Q: Which surface of pyrrolidone-carboxylate peptidase from Rhodomicrobium does this minibinder cover?

The target: MAGANPVRVLVTGFGPFPGVPHNASETLVRLLAMQAASRTAEIELSTAVLPVSWATAHEAAKSAVATFAPDAVLHFGVSRRATAFEIESRAVNISGSRPDAHGHTLPPMPLVRAGAPLLTPTLAPLHLIRALRRANVPAELSRNAGRYLCNALYYRSLAREGDGGPLAAFIHMPVLGDPSLRPRITITEAVDAARILVQAAAEAVLRAKRQTARHGRSGHGNGSQTFHRDGWSGRTLWRERG

The starting binder: MKIEVQPNFEDIPEGKREEVRRLVLDSIDVKELVSKLPNQSMGDGTYDIEDYKVDRFLYRELDGNAVVMFKIRKKKS

Structure prediction before any mutation:
Amino acid sequence: MAGANPVRVLVTGFGPFPGVPHNASETLVRLLAMQAASRTAEIELSTAVLPVSWATAHEAAKSAVATFAPDAVLHFGVSRRATAFEIESRAVNISGSRPDAHGHTLPPMPLVRAGAPLLTPTLAPLHLIRALRRANVPAELSRNAGRYLCNALYYRSLAREGDGGPLAAFIHMPVLGDPSLRPRITITEAVDAARILVQAAAEAVLRAKRQTARHGRSGHGNGSQTFHRDGWSGRTLWRERG
Amino acid sequence: MKIEVQPNFEDIPEGKREEVRRLVLDSIDVKELVSKLPNQSMGDGTYDIEDYKVDRFLYRELDGNAVVMFKIRKKKS
């Protein structure tokens, strides 16, 4: 419908850290933000580059979410082991001991005290994977986001989603322009993949909004009926038909 | 070495875009900028070119190929 509010999508990448003075995920989000094709009447896009910092990454992401008020957030990180775009399906509630960009470490401990040991997304990873594969972009499901800042960011974003925040996804991308990879993936192809994922996330948001509006309008609305939940924060979206 | 150039225009009429694109490319030596950038590195810059402000973002791939993106907008007057 003309005049409907655009879906608001936030895309983040990580900045530099020792041994990685130029992070390809930062390059990705900066190029995505500069492309006119990334903006449409249906989707409002914002980008942020997050510090590789145990102390500040979470607060930077939280601030970007508060400022932009997105419906969905897509986080990108680089994995040296990835040979395809890896769509994460789990985040675990534990920090790691690897030093961040400032040399700071944390002991292995829960990211959120008394939080669930594992969180899963409402934004279905298979929906994202199918969108990429239809465009001939190599994509795979991942069940292990690691135990460093990528996993930590993802866990906190899923926790925020469970508290009524934006839908969240984490994408690990391969090293760009690596001629040893089959297929080799360029920054231009990665930016195109990100645009596909933004559109797929917007579709998921619209689907979720229609299902919420239908339940709210139907008048059986309090629904003393049991909702099927993943055992976490009461996300009702996964119960939806469709 | 291949260099992909991607101009992006902000509030510039369609009919002027090719003229502005040529102006920017005549004013900024893209090959020189790429040649100075190590592989897997990025760089940016801001330029005042006639009536336009131009933000330039450059990334050089692991294999030495590069992309250069320009965001081109008219100066406020």

A: Its strands and a loop lie across two target regions: H22 with the helix running through T27, R30, L31, M34 and Q35, and the loop from V175 to T186 with the helical I187 and T188. The structures are computed, as is every verdict on whether binding rises, falls or holds. Each mutant is compared with the reference, the best design so far.

Q: What do the binder changes D26S and R56Y do?

A: Neither D26, in a helix, nor R56, on strand 3, has a steady target contact. The mutant ranks about the same. Neither new residue engages the target, and the reference stays.

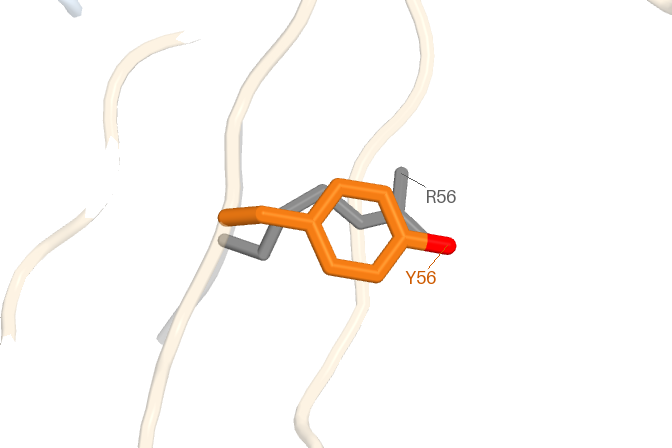
R56Y, with no target residue close enough to draw; close-ups show old side chains gray, new ones orange and target residues blue. Dashes in these pictures mark polar contacts in a single prediction; the discussion ignores those that don't recur across predictions.

Q: And S41D with Y59N?

A: S41, on strand 2, rests against target H22, and Y59, on strand 3, against T27 and I187. This ranks worse, with no reliable pose. Losing a ring that spans both target regions may hurt, but so may the added charge.

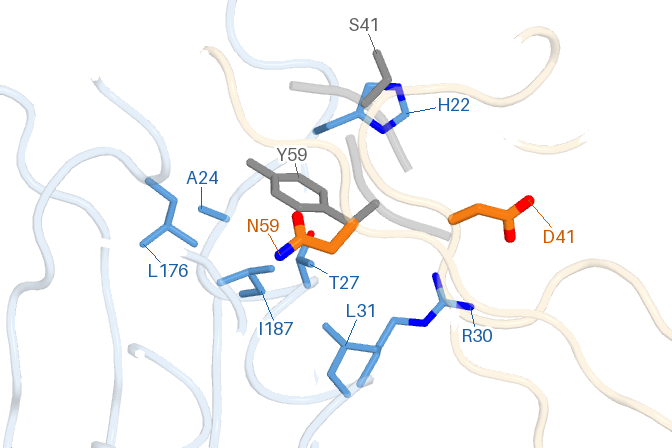
S41D and Y59N on the reference pose, near target H22, T27 and I187.

Q: How about F57Y with E61L?

A: Both are on strand 3. F57 lies on target T27, R30, L31 and M34; E61 touches G177, T186 and I187 and hydrogen-bonds to the I187 backbone. The pair is computed to be unfavorable, and its placement is uncertain. Leucine's side chain cannot hydrogen-bond, though tyrosine's extra hydroxyl could also contribute.

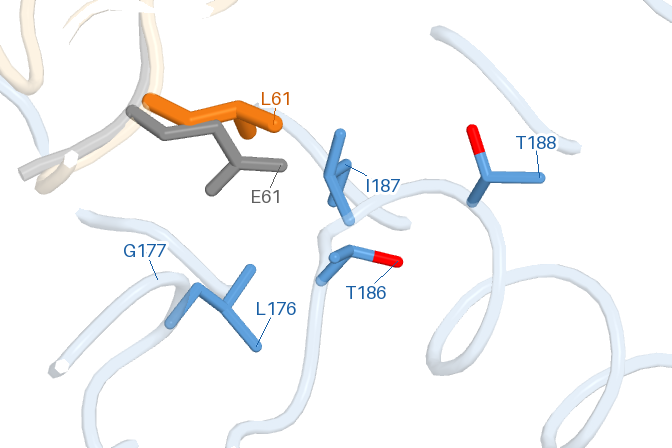
E61L on the reference pose, near target G177, T186 and I187.

Q: What about M42Q with F57V?

A: M42, on strand 2, leans on target E26 and T27, and F57 covers the same helix. The mutant ranks far better and becomes the reference. Q42 touches H22 and hydrogen-bonds to T27, while V57 keeps L31 and M34. Binder Y59 gains A24 and L176, and E61 also reaches L176. A polar partner for T27 and less bulk on the helix may let the sheet settle, but the credit cannot be divided.

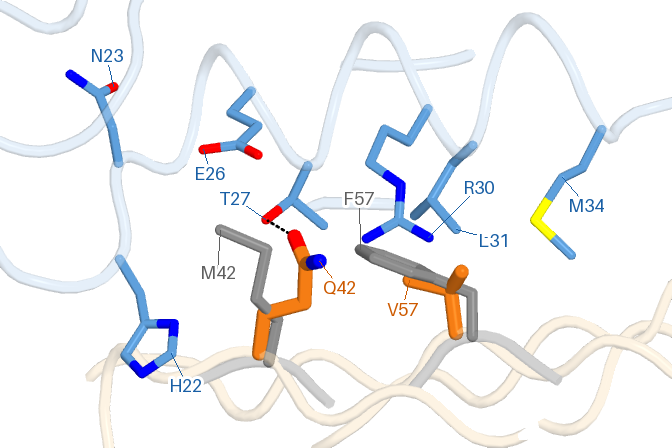
M42Q and F57V beside target H22, T27, L31 and M34.

Q: What happens with E61V?

A: E61 now contacts target L176, G177 and T186 and bonds to the I187 backbone. The change ranks far worse, leaving no dependable pose. Valine is short and nonpolar, so the missing hydrogen bond is a likely cause.

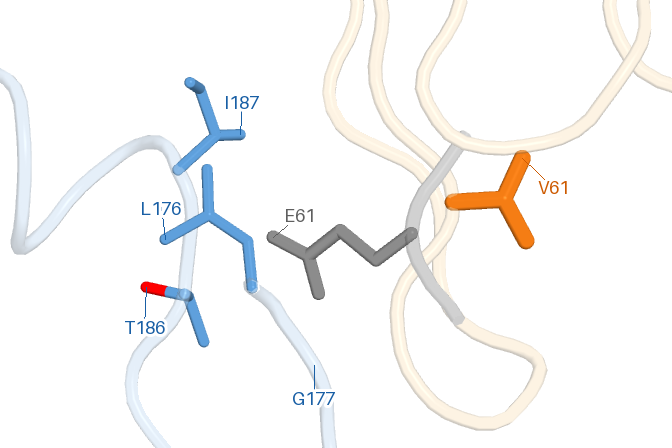
E61V on the reference pose, near target L176, G177, T186 and I187.

Q: And Q6S with N8S, on strand 1?

A: In the reference, Q6 hydrogen-bonds to target T188, and N8 touches Q35 and bonds to the A36 backbone. This mutant ranks worse. S8 bonds to the M34 and A36 backbones, but S6 has no steady partner, perhaps for lack of reach.

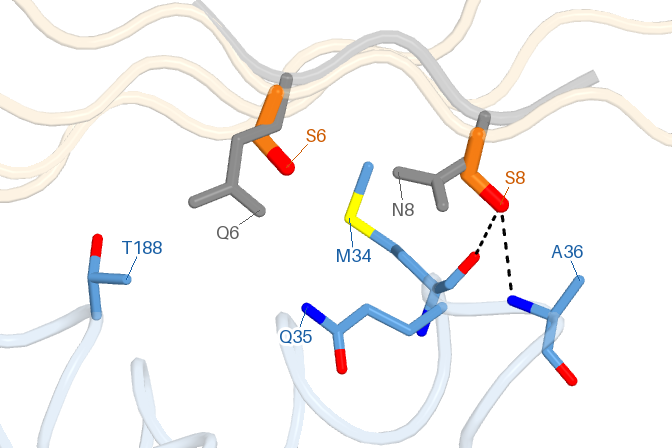
Q6S and N8S with target M34, Q35, A36 and T188.

Q: How does S41N fare?

A: S41 sits against target H22. The change is computed to be strongly unfavorable. N41 only grazes H22 and T27, binder N8 loses Q35 and A36, and Y59 loses L176. The larger side chain may shift the whole binder.

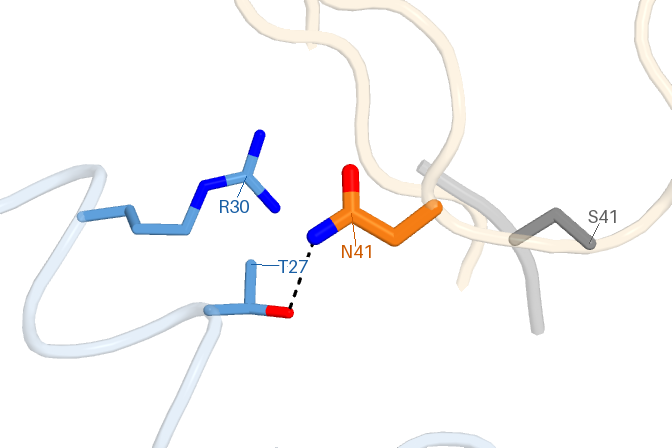
S41N near target T27 and R30, with the old binder overlaid on the new pose.

Q: What does E61K do?

A: It replaces the glutamate lying along the target loop and bonded to I187. The mutant ranks far worse and has no convincing pose. Lysine has length but cannot accept a backbone hydrogen bond, which again suggests that the carboxylate matters.

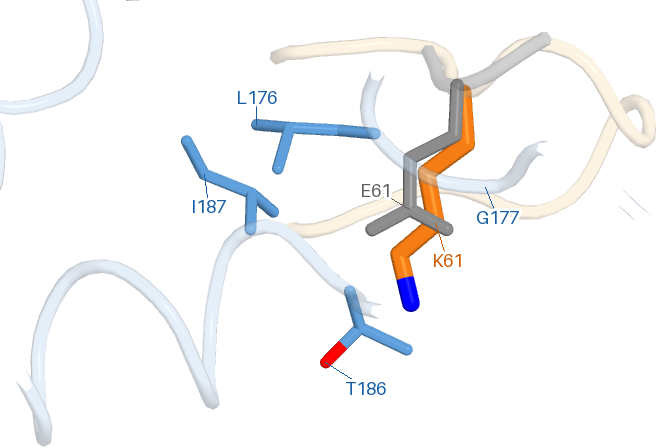
E61K on the reference pose, near target L176, G177, T186 and I187.

Q: And D44T with D63W?

A: D44, on strand 2, forms a salt bridge with target R30. D63, in the binder's loop, forms one with R184 and pairs backbone to backbone with G177. Together the changes are computed to be strongly unfavorable. T44 has no steady contact, while W63 bonds to the G177 backbone and rests on P179. Binder K71 gains M34, but Y59 and E61 lose L176. Either lost salt bridge could be responsible.

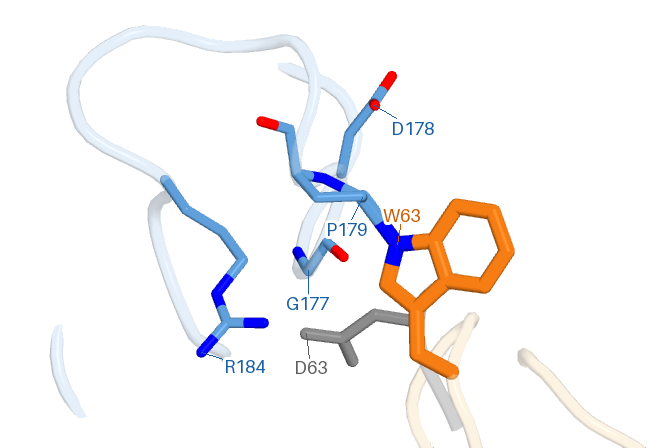
D63W beside target G177, P179 and R184.

Q: What about E4D with V57I?

A: E4, on strand 1, touches and hydrogen-bonds to target T188; V57 lies on L31 and M34. The mutant ranks better, and both changes enter the reference. D4 keeps the hydrogen bond, I57 adds R30, and binder K71 meets M34, though E61 loses L176. Isoleucine may fill the helix surface more fully, but its effect is not isolated.

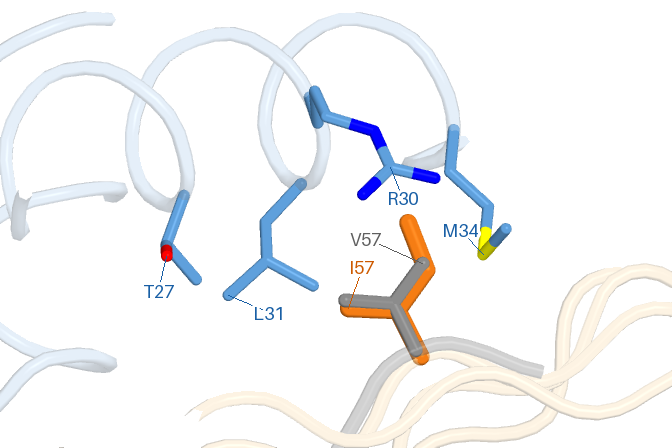
V57I against target R30, L31 and M34.

Q: How do Q42A and L62P fare?

A: Q42 hydrogen-bonds to target T27 and, through backbone, to H22. L62, in the loop, touches V175 and D178 and pairs with the L176 backbone. This ranks far worse. A42 scarcely reaches H22 or T27, P62 touches only G177, and binder D4 loses T188. Alanine has no amide and proline no backbone NH, so both plausibly cost hydrogen bonds.

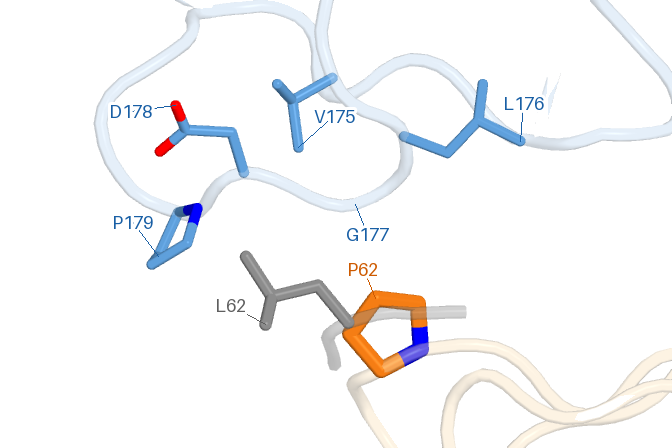
L62P beside the target loop from V175 to P179.

Q: And S41N with Y59N?

A: S41 contacts target H22, and Y59 spans T27 and I187. The pair is computed to be strongly unfavorable, with no trustworthy pose. S41N was already costly alone, so this says little about Y59N.

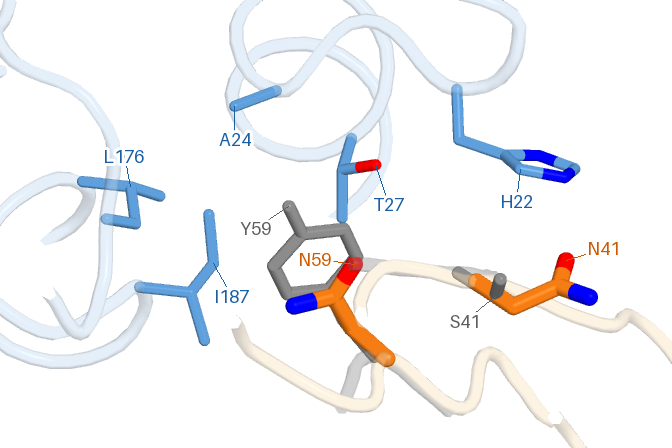
S41N and Y59N near target H22, T27 and I187.

Q: What does D63H do?

A: D63 holds target G177 by its backbone and R184 by its charge. The change ranks far worse. H63 merely rests on P179, and binder L62 loses V175. Without a negative charge to meet R184, the loop probably slips.

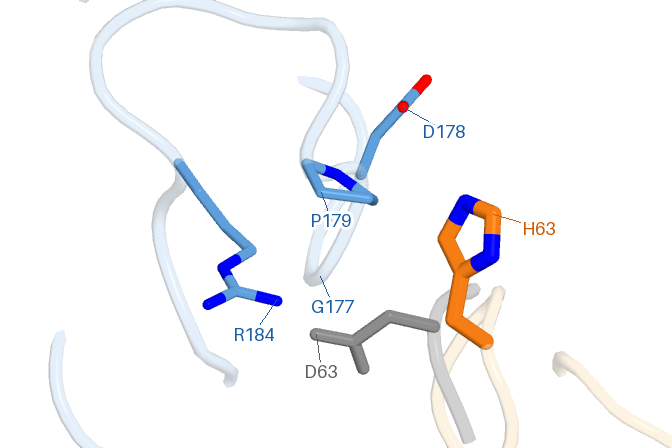
D63H beside target G177, P179 and R184.

Q: How about Q42H with E61I?

A: Q42 bonds to target H22 and T27, and E61 to the I187 backbone. The mutant ranks far worse, and its pose is unresolved. That fits the other replacements of E61, leaving histidine's share unknown.

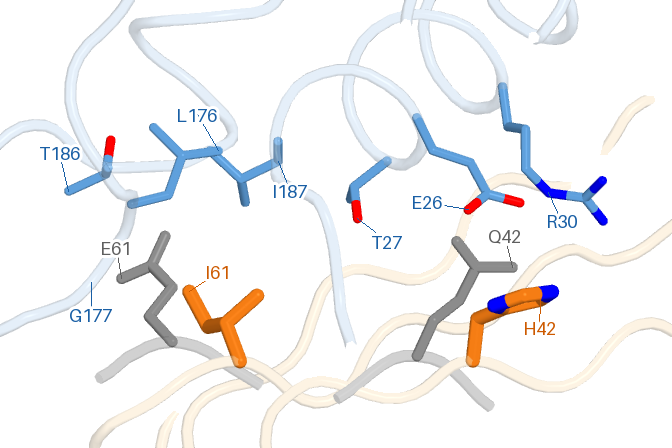
Q42H and E61I on the reference pose, near target T27, G177 and I187.

Q: And D63S with K71E?

A: D63 engages target G177 and R184, while K71, on strand 4, lies against M34. These changes are computed to be strongly unfavorable. S63 keeps the G177 backbone bond but not the salt bridge, and E71 just brushes M34 and R39. The charge at 63 again looks important, although K71E may add to the loss.

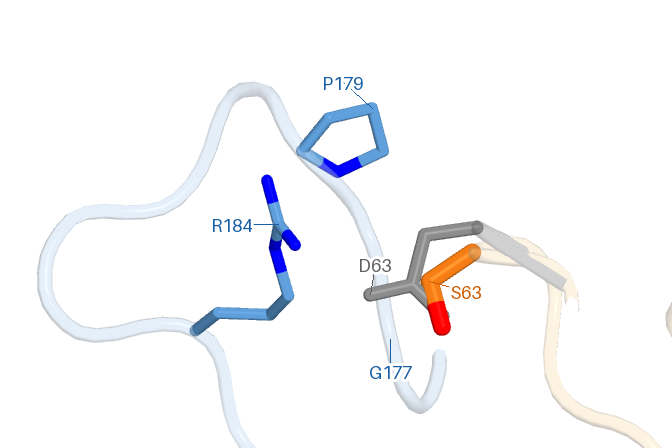
D63S beside target G177, P179 and R184.

Q: What happens with Y59R?

A: Y59 lies between target T27 and I187. The mutant ranks worse. R59 touches A24 and hydrogen-bonds to T27 and the H22 backbone, but gives up I187; binder S41 loses H22 and L62 loses V175. The new bonds apparently do not make up for the ring's packing.

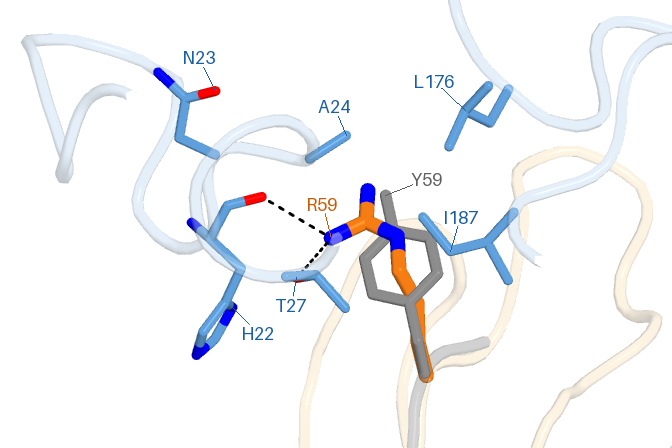
Y59R among target H22, A24, T27 and I187.

Q: And R56Y by itself?

A: R56 still has no steady target contact. The change ranks better and is kept. Y56 only skims M34, while binder Q42 gains R30 and E61 regains L176. The effect may be indirect, and the contacts do not explain why it was neutral alongside D26S in the starting design.

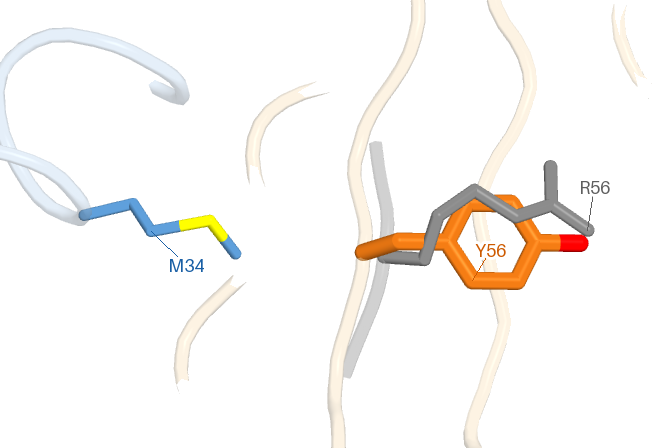
R56Y beside target M34.

Q: Which design is best overall?

A: That one, carrying E4D, M42Q, R56Y and F57I. It ranks far better than the start, and its predicted interface is confident.

Its sequence: MKIDVQPNFEDIPEGKREEVRRLVLDSIDVKELVSKLPNQSQGDGTYDIEDYKVDYILYRELDGNAVVMFKIRKKKS

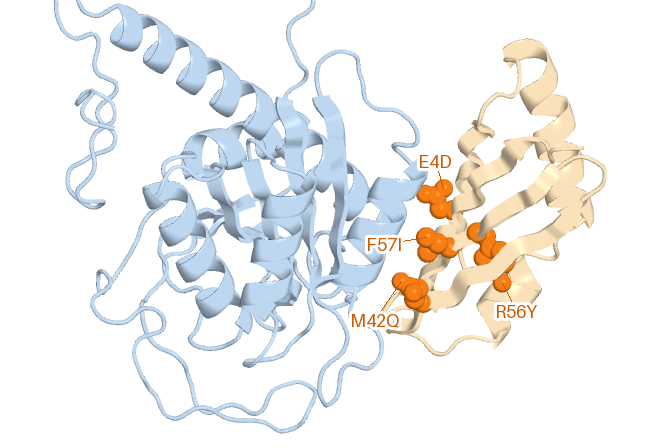
The final complex, with the target pale blue, the binder pale orange and changed side chains as orange spheres.

Q: What does this target want from a binder?

A: Along the target's loop, the predictions favor glutamate at binder position 61 for the I187 backbone and aspartate at 63 for R184. Between the two regions, they favor tyrosine at 59 and a small serine at 41. Changing each of these alone ranks worse.

Evidence from paired changes is less certain. It favors glutamine at 42 for T27, a branched aliphatic residue at 57 for L31 and M34, aspartate at 44 for R30, leucine at 62 with its backbone free to pair with L176, and polar residues at 4 and 6 that reach T188. Tyrosine at 56 helps in the final setting.

The predictions argue against nonpolar or positive residues at 61, losing the charge at 63, enlarging 41, trading the ring at 59 for arginine, and probably proline at 62.